# Questions and answers on a designed minibinder for a DUF433 domain-containing protein

What is the target? It is a DUF433 domain-containing protein, modelled with this sequence: MKIQVKHPYITVKQGICGGRPVVKGTRIPVWAIIGYYKKLNYPIEEILKQLPELSPAQIYDAFSFYYDHQKEIEEEIELNSDEGHWKKQPLRDEN

What is the starting design? It is an 89-residue helical minibinder: PSLREMRRRFRAYLREGIEFVEEGRFNEYKADLLMIELDRYVPDDVADEISAFLYANVNDPKAVKAYLESLLKSERIREKIKEKYRMLQ

This is the structural model for those sequences.
Amino acid sequence: MKIQVKHPYITVKQGICGGRPVVKGTRIPVWAIIGYYKKLNYPIEEILKQLPELSPAQIYDAFSFYYDHQKEIEEEIELNSDEGHWKKQPLRDEN
Amino acid sequence: PSLREMRRRFRAYLREGIEFVEEGRFNEYKADLLMIELDRYVPDDVADEISAFLYANVNDPKAVKAYLESLLKSERIREKIKEKYRMLQ
Repeated sequence: MKIQVKHPYITVKQGICGGRPVVKGTRIPVWAIIGYYKKLNYPIEEILKQLPELSPAQIYDAFSFYYDHQKEIEEEIELNSDEGHWKKQPLRDEN
Repeated sequence: PSLREMRRRFRAYLREGIEFVEEGRFNEYKADLLMIELDRYVPDDVADEISAFLYANVNDPKAVKAYLESLLKSERIREKIKEKYRMLQ
């Protein structure tokens, strides 16, 4: 059996995140996923809570892509060092 | 979530985007984060429309703010959220 796959869950798509790497089928960029890990020290289980659309396979593939492209992804994360947006919860609005 | 809750959340995220602009912090990465949330509440063609505007105007904060404010008032967007809600049923 021949298996040749580098990052099967990661793609670039025109018009999504400015053409930067995203999880295929979503608008979730690799830099945001890695940002939870690098800036907030979140384990995979916590990242899944923040991005419930994603599977563990997709998250691990984003990490694999990150380690193949560390410099670029870390620069994106540093440009967004504001920790507020890493803590995603439904906004509350009393009605 | 209910239709009311989807509309509430969509509006809340629009306001978050406006805050980024007002604080001088809006950029393509903030657009990324905003679109992660907005995509959940509108059909794909509407999400593509919003995304295209944000990235094309990312260096024009007044245009981005005015656009996001227009979405808050848009009856078309309000109906599109309802369309998305129906698709998820």

Are these lab results? No. Every structure and every outcome below is computed: each answer reports how a structure prediction model sees the interface, not what an experiment measures.

How does the starting design sit? Binder helix 2 carries most of the predicted interface. Its Y29 packs on target R20, W31, E76, L79 and N80, while L33 packs on W31 and H85, and I36 on I28 and P29. Charged binder residues surround this core: D32 pairs with target R20, D39 and D48 with R27, R40 with E53, and R25, in a loop, with D82. On helix 3, Y55 packs on C17. Each trial below is compared with the running best, which at first is this design.

## 1. K30Y

Is binding to the target preserved, improved, or reduced following K30Y, on helix 2?

Prediction: Preserved. The running best keeps K30. Lysine's H-bond to target N80 gives way to tyrosine packing on H85, where binder F20 now packs too. A plausible reading is that aromatic contact makes up for the lost polar one.

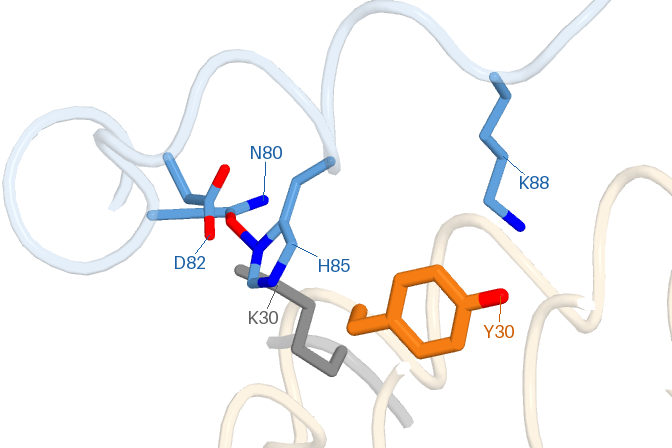
Close-up of K30Y, old side chain gray, new one orange, with target residues N80, D82, H85 and K88 in blue. In every panel, a dashed line is a polar contact in that particular model; some don't hold up in repeat predictions, and the text doesn't count them.

## 2. K30D + A47W

Gain, loss or no change from K30D + A47W, on helices 2 and 3?

Prediction: Loss. The running best stays as it is. K30 H-bonds to target N80 and A47 only grazes R27; with both substitutions, neither new residue can be placed with confidence. Aspartate reverses lysine's charge and tryptophan is far bulkier than alanine, so either could be at fault, and the trial cannot separate them.

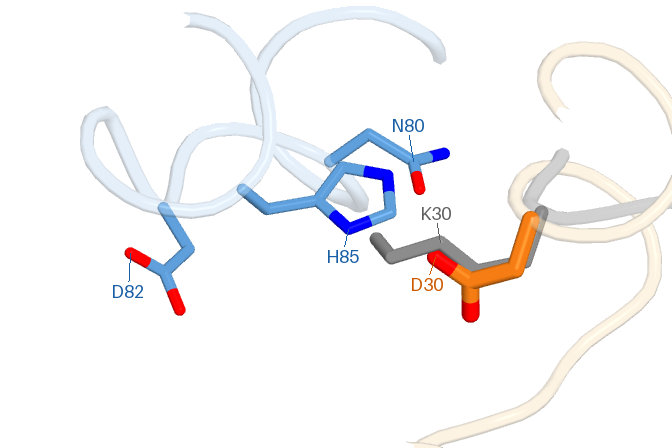
Close-up of K30D, with target residues N80, D82 and H85.

## 3. K30Y + A31I + R76Y

Is K30Y + A31I + R76Y an upgrade?

Prediction: Yes, an upgrade. All three substitutions carry forward. Y30 again packs on target H85, joined by F20, and binder E28 gains a salt bridge with R20. Positions 31 and 76 have no steady target contact before or after. Since K30Y alone leaves the ranking about level, the gain seems to need at least one of the other two, but the contacts don't show how.

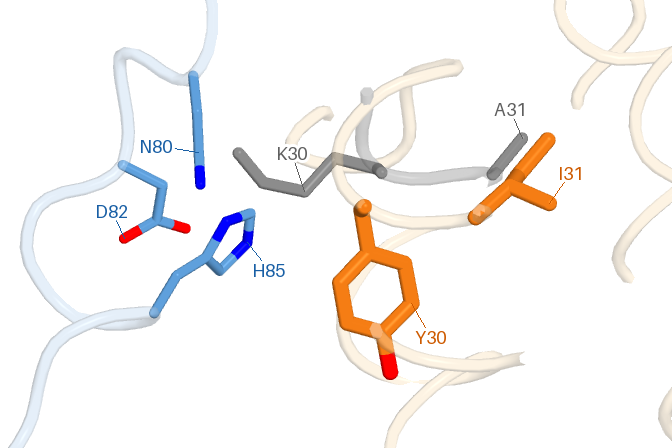
Close-up of K30Y and A31I, with target residues N80, D82 and H85.

## 4. Y29R

Is binding to the target preserved, improved, or reduced following Y29R, at the centre of helix 2?

Prediction: Reduced. Y29 stays. The arginine still packs on target W31, L79 and N80 and gains a salt bridge with E76, but it sits near R20, another positive charge, and E28 no longer packs on R20. Repulsion between the two arginines probably outweighs the new pairing.

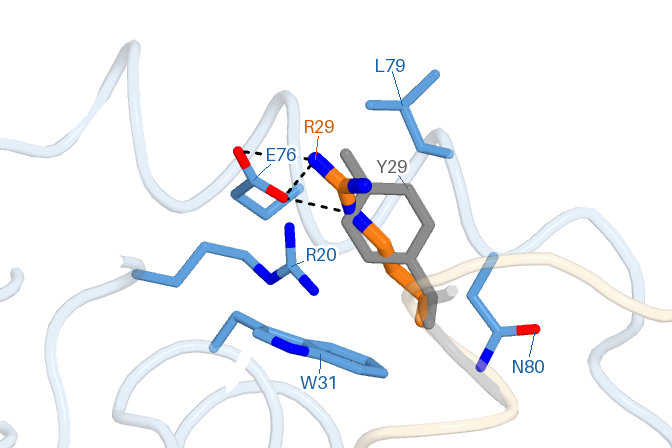
Close-up of Y29R, with target residues R20, W31, E76, L79 and N80.

## 5. D44E + S51E

Gain, loss or no change from D44E + S51E, both on helix 3?

Prediction: Gain. Both substitutions carry forward. S51 only grazes target G15 and R27, whereas E51 forms a salt bridge with R27 and its side chain H-bonds to the backbone of C17. E44 merely brushes K13 and R27. Nearby, Y55 now packs on G18 and H-bonds to its backbone and to R20, while Y13 loses L91 and D32 loses P29. Opposite charge at R27 likely helps, though the pair is tested only together.

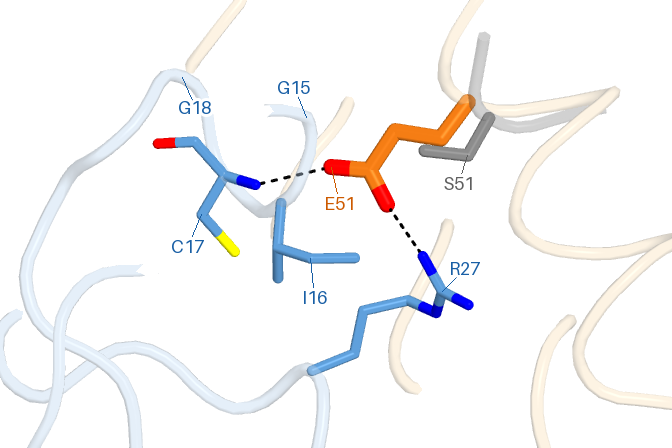
Close-up of S51E, with target residues G15, I16, C17, G18 and R27.

## 6. R9S + R40E

Is R9S + R40E, on helices 1 and 2, an upgrade?

Prediction: No, a downgrade. R9 and R40 both stay. R40 pairs with target E53 and its side chain H-bonds to the backbone of Q50. E40 instead faces E53 with like charge, though it finds a salt bridge with K88. That repulsion is a likely contributor; position 9 has no steady contact either way, but its share is untested.

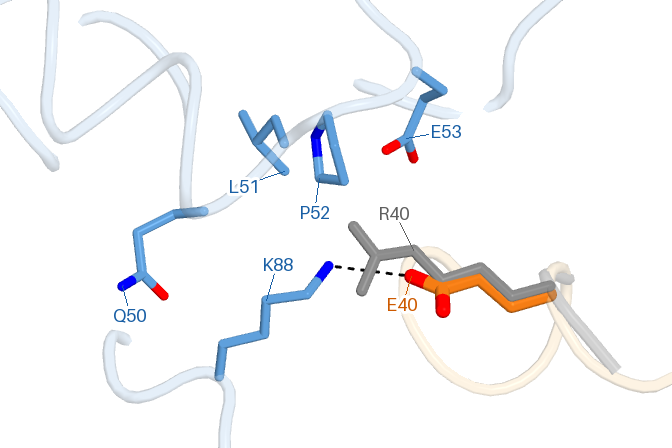
Close-up of R40E, with target residues Q50, L51, P52, E53 and K88.

## 7. E28Q

Is binding to the target preserved, improved, or reduced following E28Q, on helix 2?

Prediction: Preserved. The running best keeps E28. Neutral glutamine loses the salt bridge with target R20 and hardly contacts it. Elsewhere, E44 gains a backbone H-bond to R27 and Y55 loses its H-bond to the backbone of G18. The E28 pairing appears dispensable, perhaps because D32 also pairs with R20.

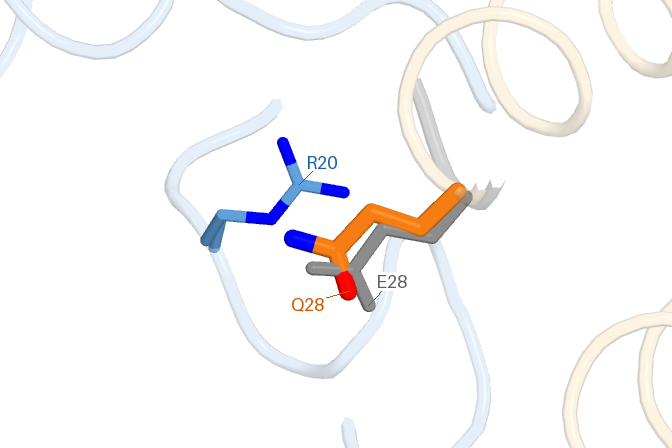
Close-up of E28Q, with target residue R20.

## 8. R9Y + R25E + I36E

Gain, loss or no change from R9Y + R25E + I36E?

Prediction: Loss, and a large one. None carries forward. R25 pairs with target D82 and I36 packs on I28 and P29; afterwards the model has no dependable placement for any of the three new residues. E25 would set like charge against D82, and E36 would put charge on a nonpolar patch. Both are plausible causes, but the blame cannot be divided.

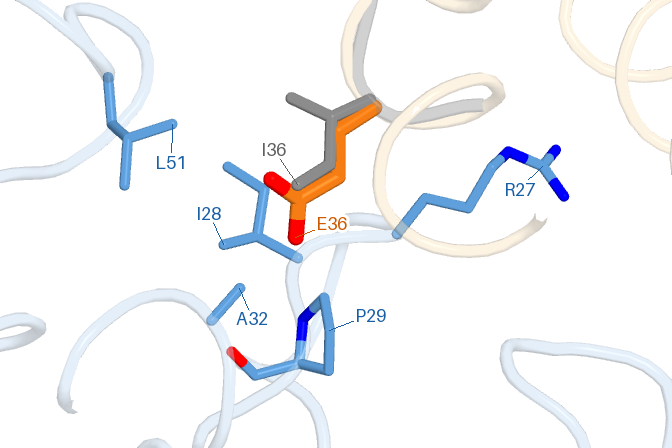
Close-up of I36E, the variant laid onto the earlier design's pose, with target residues R27, I28, P29, A32 and L51.

## 9. E16A + E28P + D39E

Is E16A + E28P + D39E an upgrade?

Prediction: No, a large downgrade. The running best is unchanged. E16 pairs with target K88, E28 with R20 and D39 with R27, and all three contacts disappear into an uncertain pose. Alanine cannot replace E16's charge, and proline fits poorly within a helix. D39E keeps its charge, so charge alone would not condemn it. The trial does not say which substitution matters most.

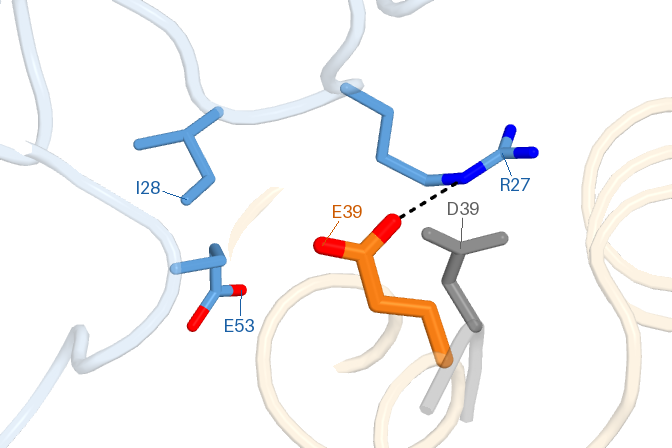
Close-up of D39E, with target residues R27, I28 and E53.

## 10. E5L

Is binding to the target preserved, improved, or reduced following E5L, on helix 1?

Prediction: Improved. L5 carries forward. E5 only grazes target D93, and L5 touches R92 and D93 just as lightly, while neighbouring R9 now packs on L91. Removing a negative charge near D93 may ease repulsion.

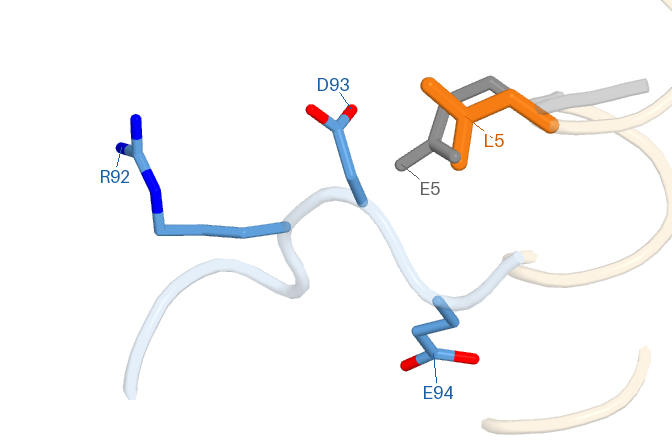
Close-up of E5L, with target residues R92, D93 and E94.

## 11. R9E + N27H + E51W

Gain, loss or no change from R9E + N27H + E51W?

Prediction: Loss, again large. R9, N27 and E51 remain. R9 packs on target L91 and its side chain H-bonds to that residue's backbone; N27 grazes L79; E51 holds R27 and the backbone of C17. None of the replacements settles into a trustworthy position. Tryptophan cannot form E51's salt bridge, a likely cost, but the trial isolates nothing.

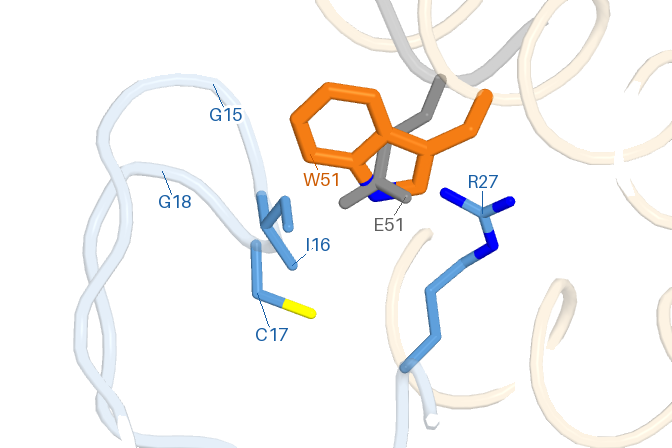
Close-up of E51W, with target residues G15, I16, C17, G18 and R27.

## 12. Y29D + L33Q

Is Y29D + L33Q, both on helix 2, an upgrade?

Prediction: No, a large downgrade. Both original residues stay. Y29 packs across target R20, W31, E76, L79 and N80, and L33 packs on W31 and H85. Their replacements are smaller or more polar, and the model no longer commits to a pose. Losing nonpolar surface beside W31 is the probable reason, with the two shares unknown.

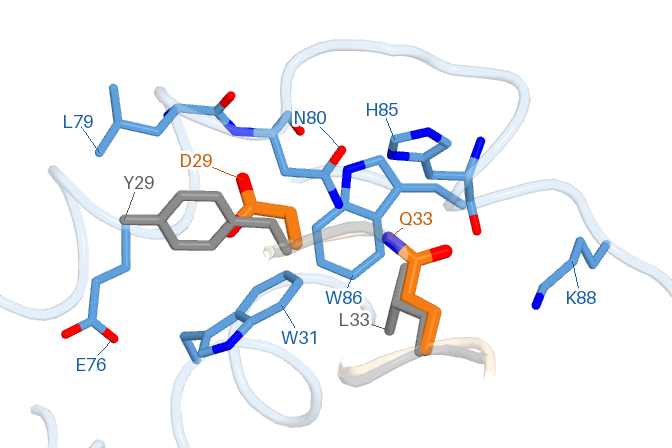
Close-up of Y29D and L33Q, the variant laid onto the earlier design's pose, with target residues W31, E76, L79, N80, H85, W86 and K88.

## 13. Y29L + Y55N

Is binding to the target preserved, improved, or reduced following Y29L + Y55N?

Prediction: Reduced. Both tyrosines stay. L29 still packs on target R20, W31 and N80 but loses E76 and L79. N55 merely grazes G18, giving up the packing on C17 and the H-bond to R20. Both replacements lack an aromatic ring, which may explain the lost contact, though neither is tested alone.

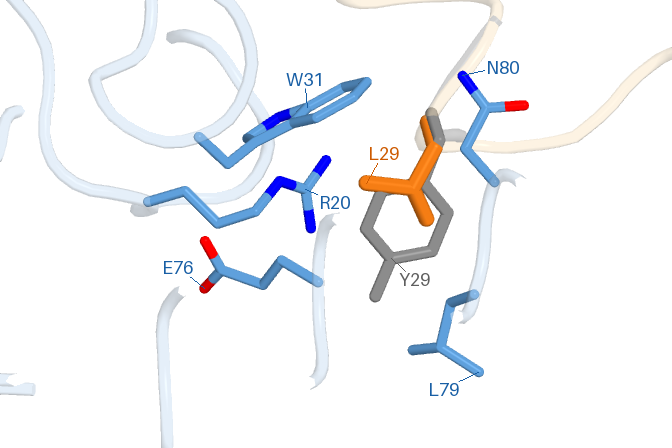
Close-up of Y29L, with target residues R20, W31, E76, L79 and N80.

## 14. D32N + R40I

Gain, loss or no change from D32N + R40I, on helix 2?

Prediction: Loss, and a large one. D32 and R40 stay. D32 pairs with target R20 and H-bonds to W31; R40 pairs with E53. Asparagine and isoleucine are both uncharged, so neither salt bridge can survive, a likely reason that the predicted pose becomes unreliable. Which loss counts more is unresolved.

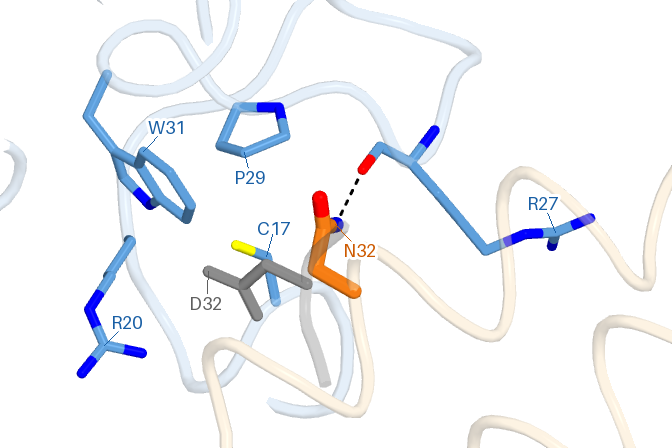
Close-up of D32N, with target residues C17, R20, R27, P29 and W31.

## 15. E28G + Y29V + L33K

Is E28G + Y29V + L33K an upgrade?

Prediction: No, a large downgrade. Nothing carries forward. The model loses confidence in all three positions, including the Y29 and L33 packing around target W31. Valine is much smaller than tyrosine, and lysine brings charge to a largely nonpolar contact; both could plausibly hurt, as could flexible glycine in the helix.

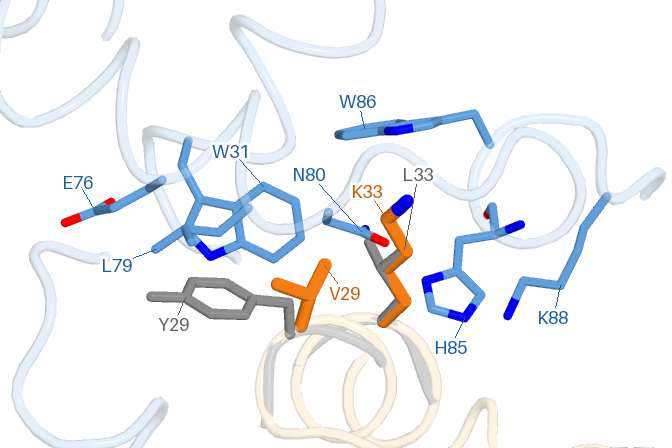
Close-up of Y29V and L33K, the variant laid onto the earlier design's pose, with target residues W31, E76, L79, N80, H85, W86 and K88.

## 16. E28P

Is binding to the target preserved, improved, or reduced following E28P alone?

Prediction: Reduced. E28 stays. Proline loses the salt bridge with target R20 and only grazes it. E28Q loses that salt bridge too, yet ranks about level, so the missing charge is not a sufficient explanation. Proline's poor fit within a helix is the likelier one.

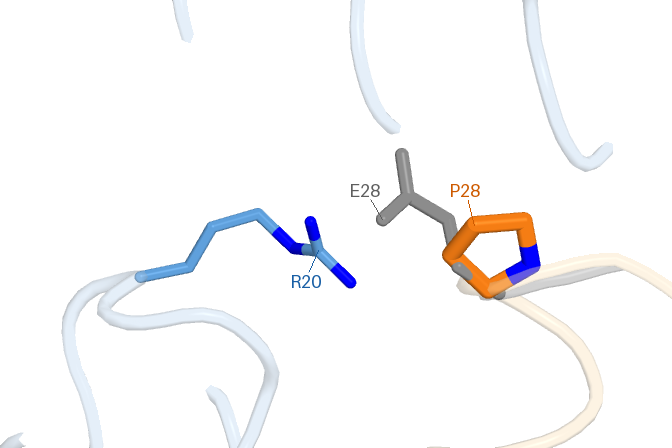
Close-up of E28P, with target residue R20.

## 17. R25F + D32E

Gain, loss or no change from R25F + D32E?

Prediction: Loss, and a large one. R25 and D32 remain. Phenylalanine cannot keep R25's salt bridge with target D82. E32 retains the charge that pairs with R20 but is longer, and may fit less well beside C17 and W31. Neither residue is confidently placed, and their effects stay entangled.

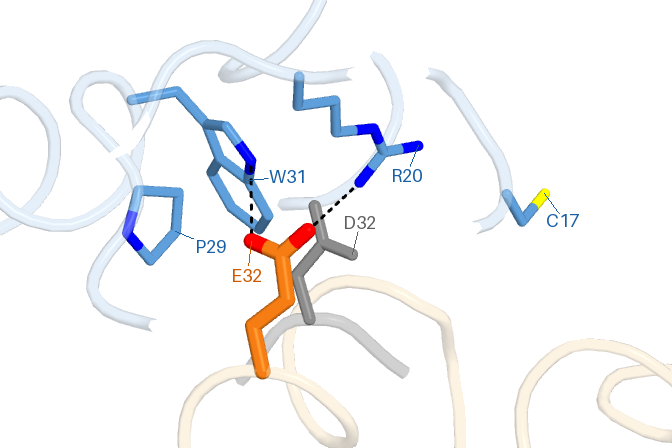
Close-up of D32E, with target residues C17, R20, P29 and W31.

## 18. R4E + L33F

Is R4E + L33F, on helices 1 and 2, an upgrade?

Prediction: No, a downgrade. R4 and L33 stay. F33 keeps target W31 and H85 and adds A32 and W86, while position 4 has no steady contact before or after. The contacts therefore don't explain the drop; crowding by the larger ring is only a possibility.

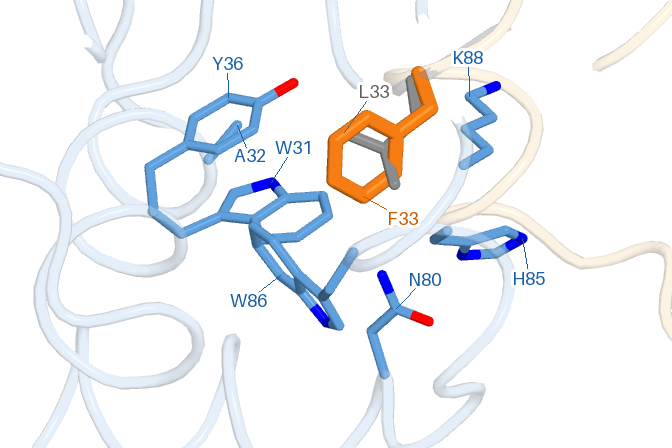
Close-up of L33F, with target residues W31, A32, Y36, N80, H85, W86 and K88.

## 19. R9L + Y13Q

Is binding to the target preserved, improved, or reduced following R9L + Y13Q, both on helix 1?

Prediction: Improved. Both carry forward. L9 gives up R9's contacts with target L91, but Q13 replaces a light touch on P90 and L91 with an H-bond to K87. E16 also gains a salt bridge with K87, and E37 packs on it. Polar and negative groups suit that lysine, a likely source of the gain, though the two substitutions are not separated.

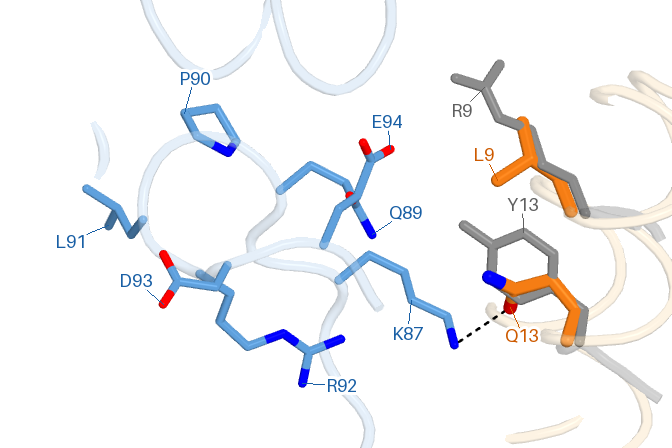
Close-up of R9L and Y13Q, with target residues K87, Q89, P90, L91, R92, D93 and E94.

## The overall best

Which design finishes best? The one from trial 19, predicted to be far better than the start. It combines E5L, R9L, Y13Q, K30Y, A31I, D44E, S51E and R76Y: PSLRLMRRLFRAQLREGIEFVEEGRFNEYYIDLLMIELDRYVPEDVADEIEAFLYANVNDPKAVKAYLESLLKSEYIREKIKEKYRMLQ

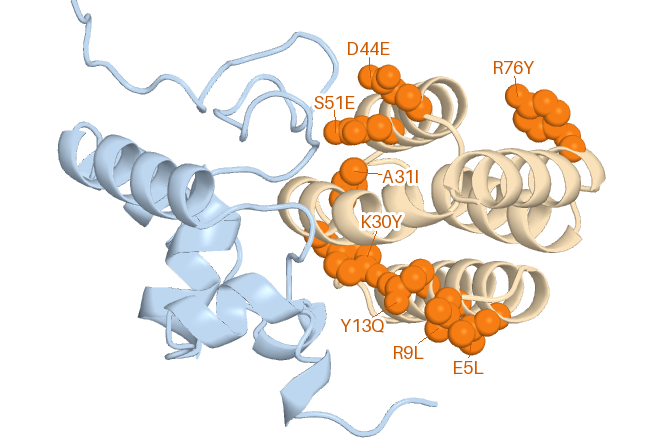
The whole final complex, target pale blue and binder pale orange, with side chains that differ from the start as orange spheres.

## What does this target want from a binder?

The predictions favor a nonpolar and aromatic core on helix 2. Y29 is best left as tyrosine: arginine alone is worse, and leucine, aspartate and valine all appear in losing combinations. L33 and I36 suit the patches around target W31 and I28, and every trial changing them loses, though always alongside other substitutions. Y30 adds packing on H85, but is neutral by itself.

Around that core, charges should oppose the target's. Negative D32 suits R20; D39, D48 and E51 suit R27; positive R25 suits D82, and R40 suits E53. Combined trials support caution at most of these positions without proving each one's worth, and D48 is never varied. E28 is more forgiving: glutamine is tolerated, proline is not. On helix 1, the predictions favor leucine over glutamate near D93, and polar or negative groups near K87.

What should be avoided? Like charges facing R20, E53 or D82, charge against the nonpolar patches, and proline within helix 2. Matching charge is not always enough, since D32E and D39E both occur in failed combinations, and extra contact is no guarantee either, as the trial with L33F shows.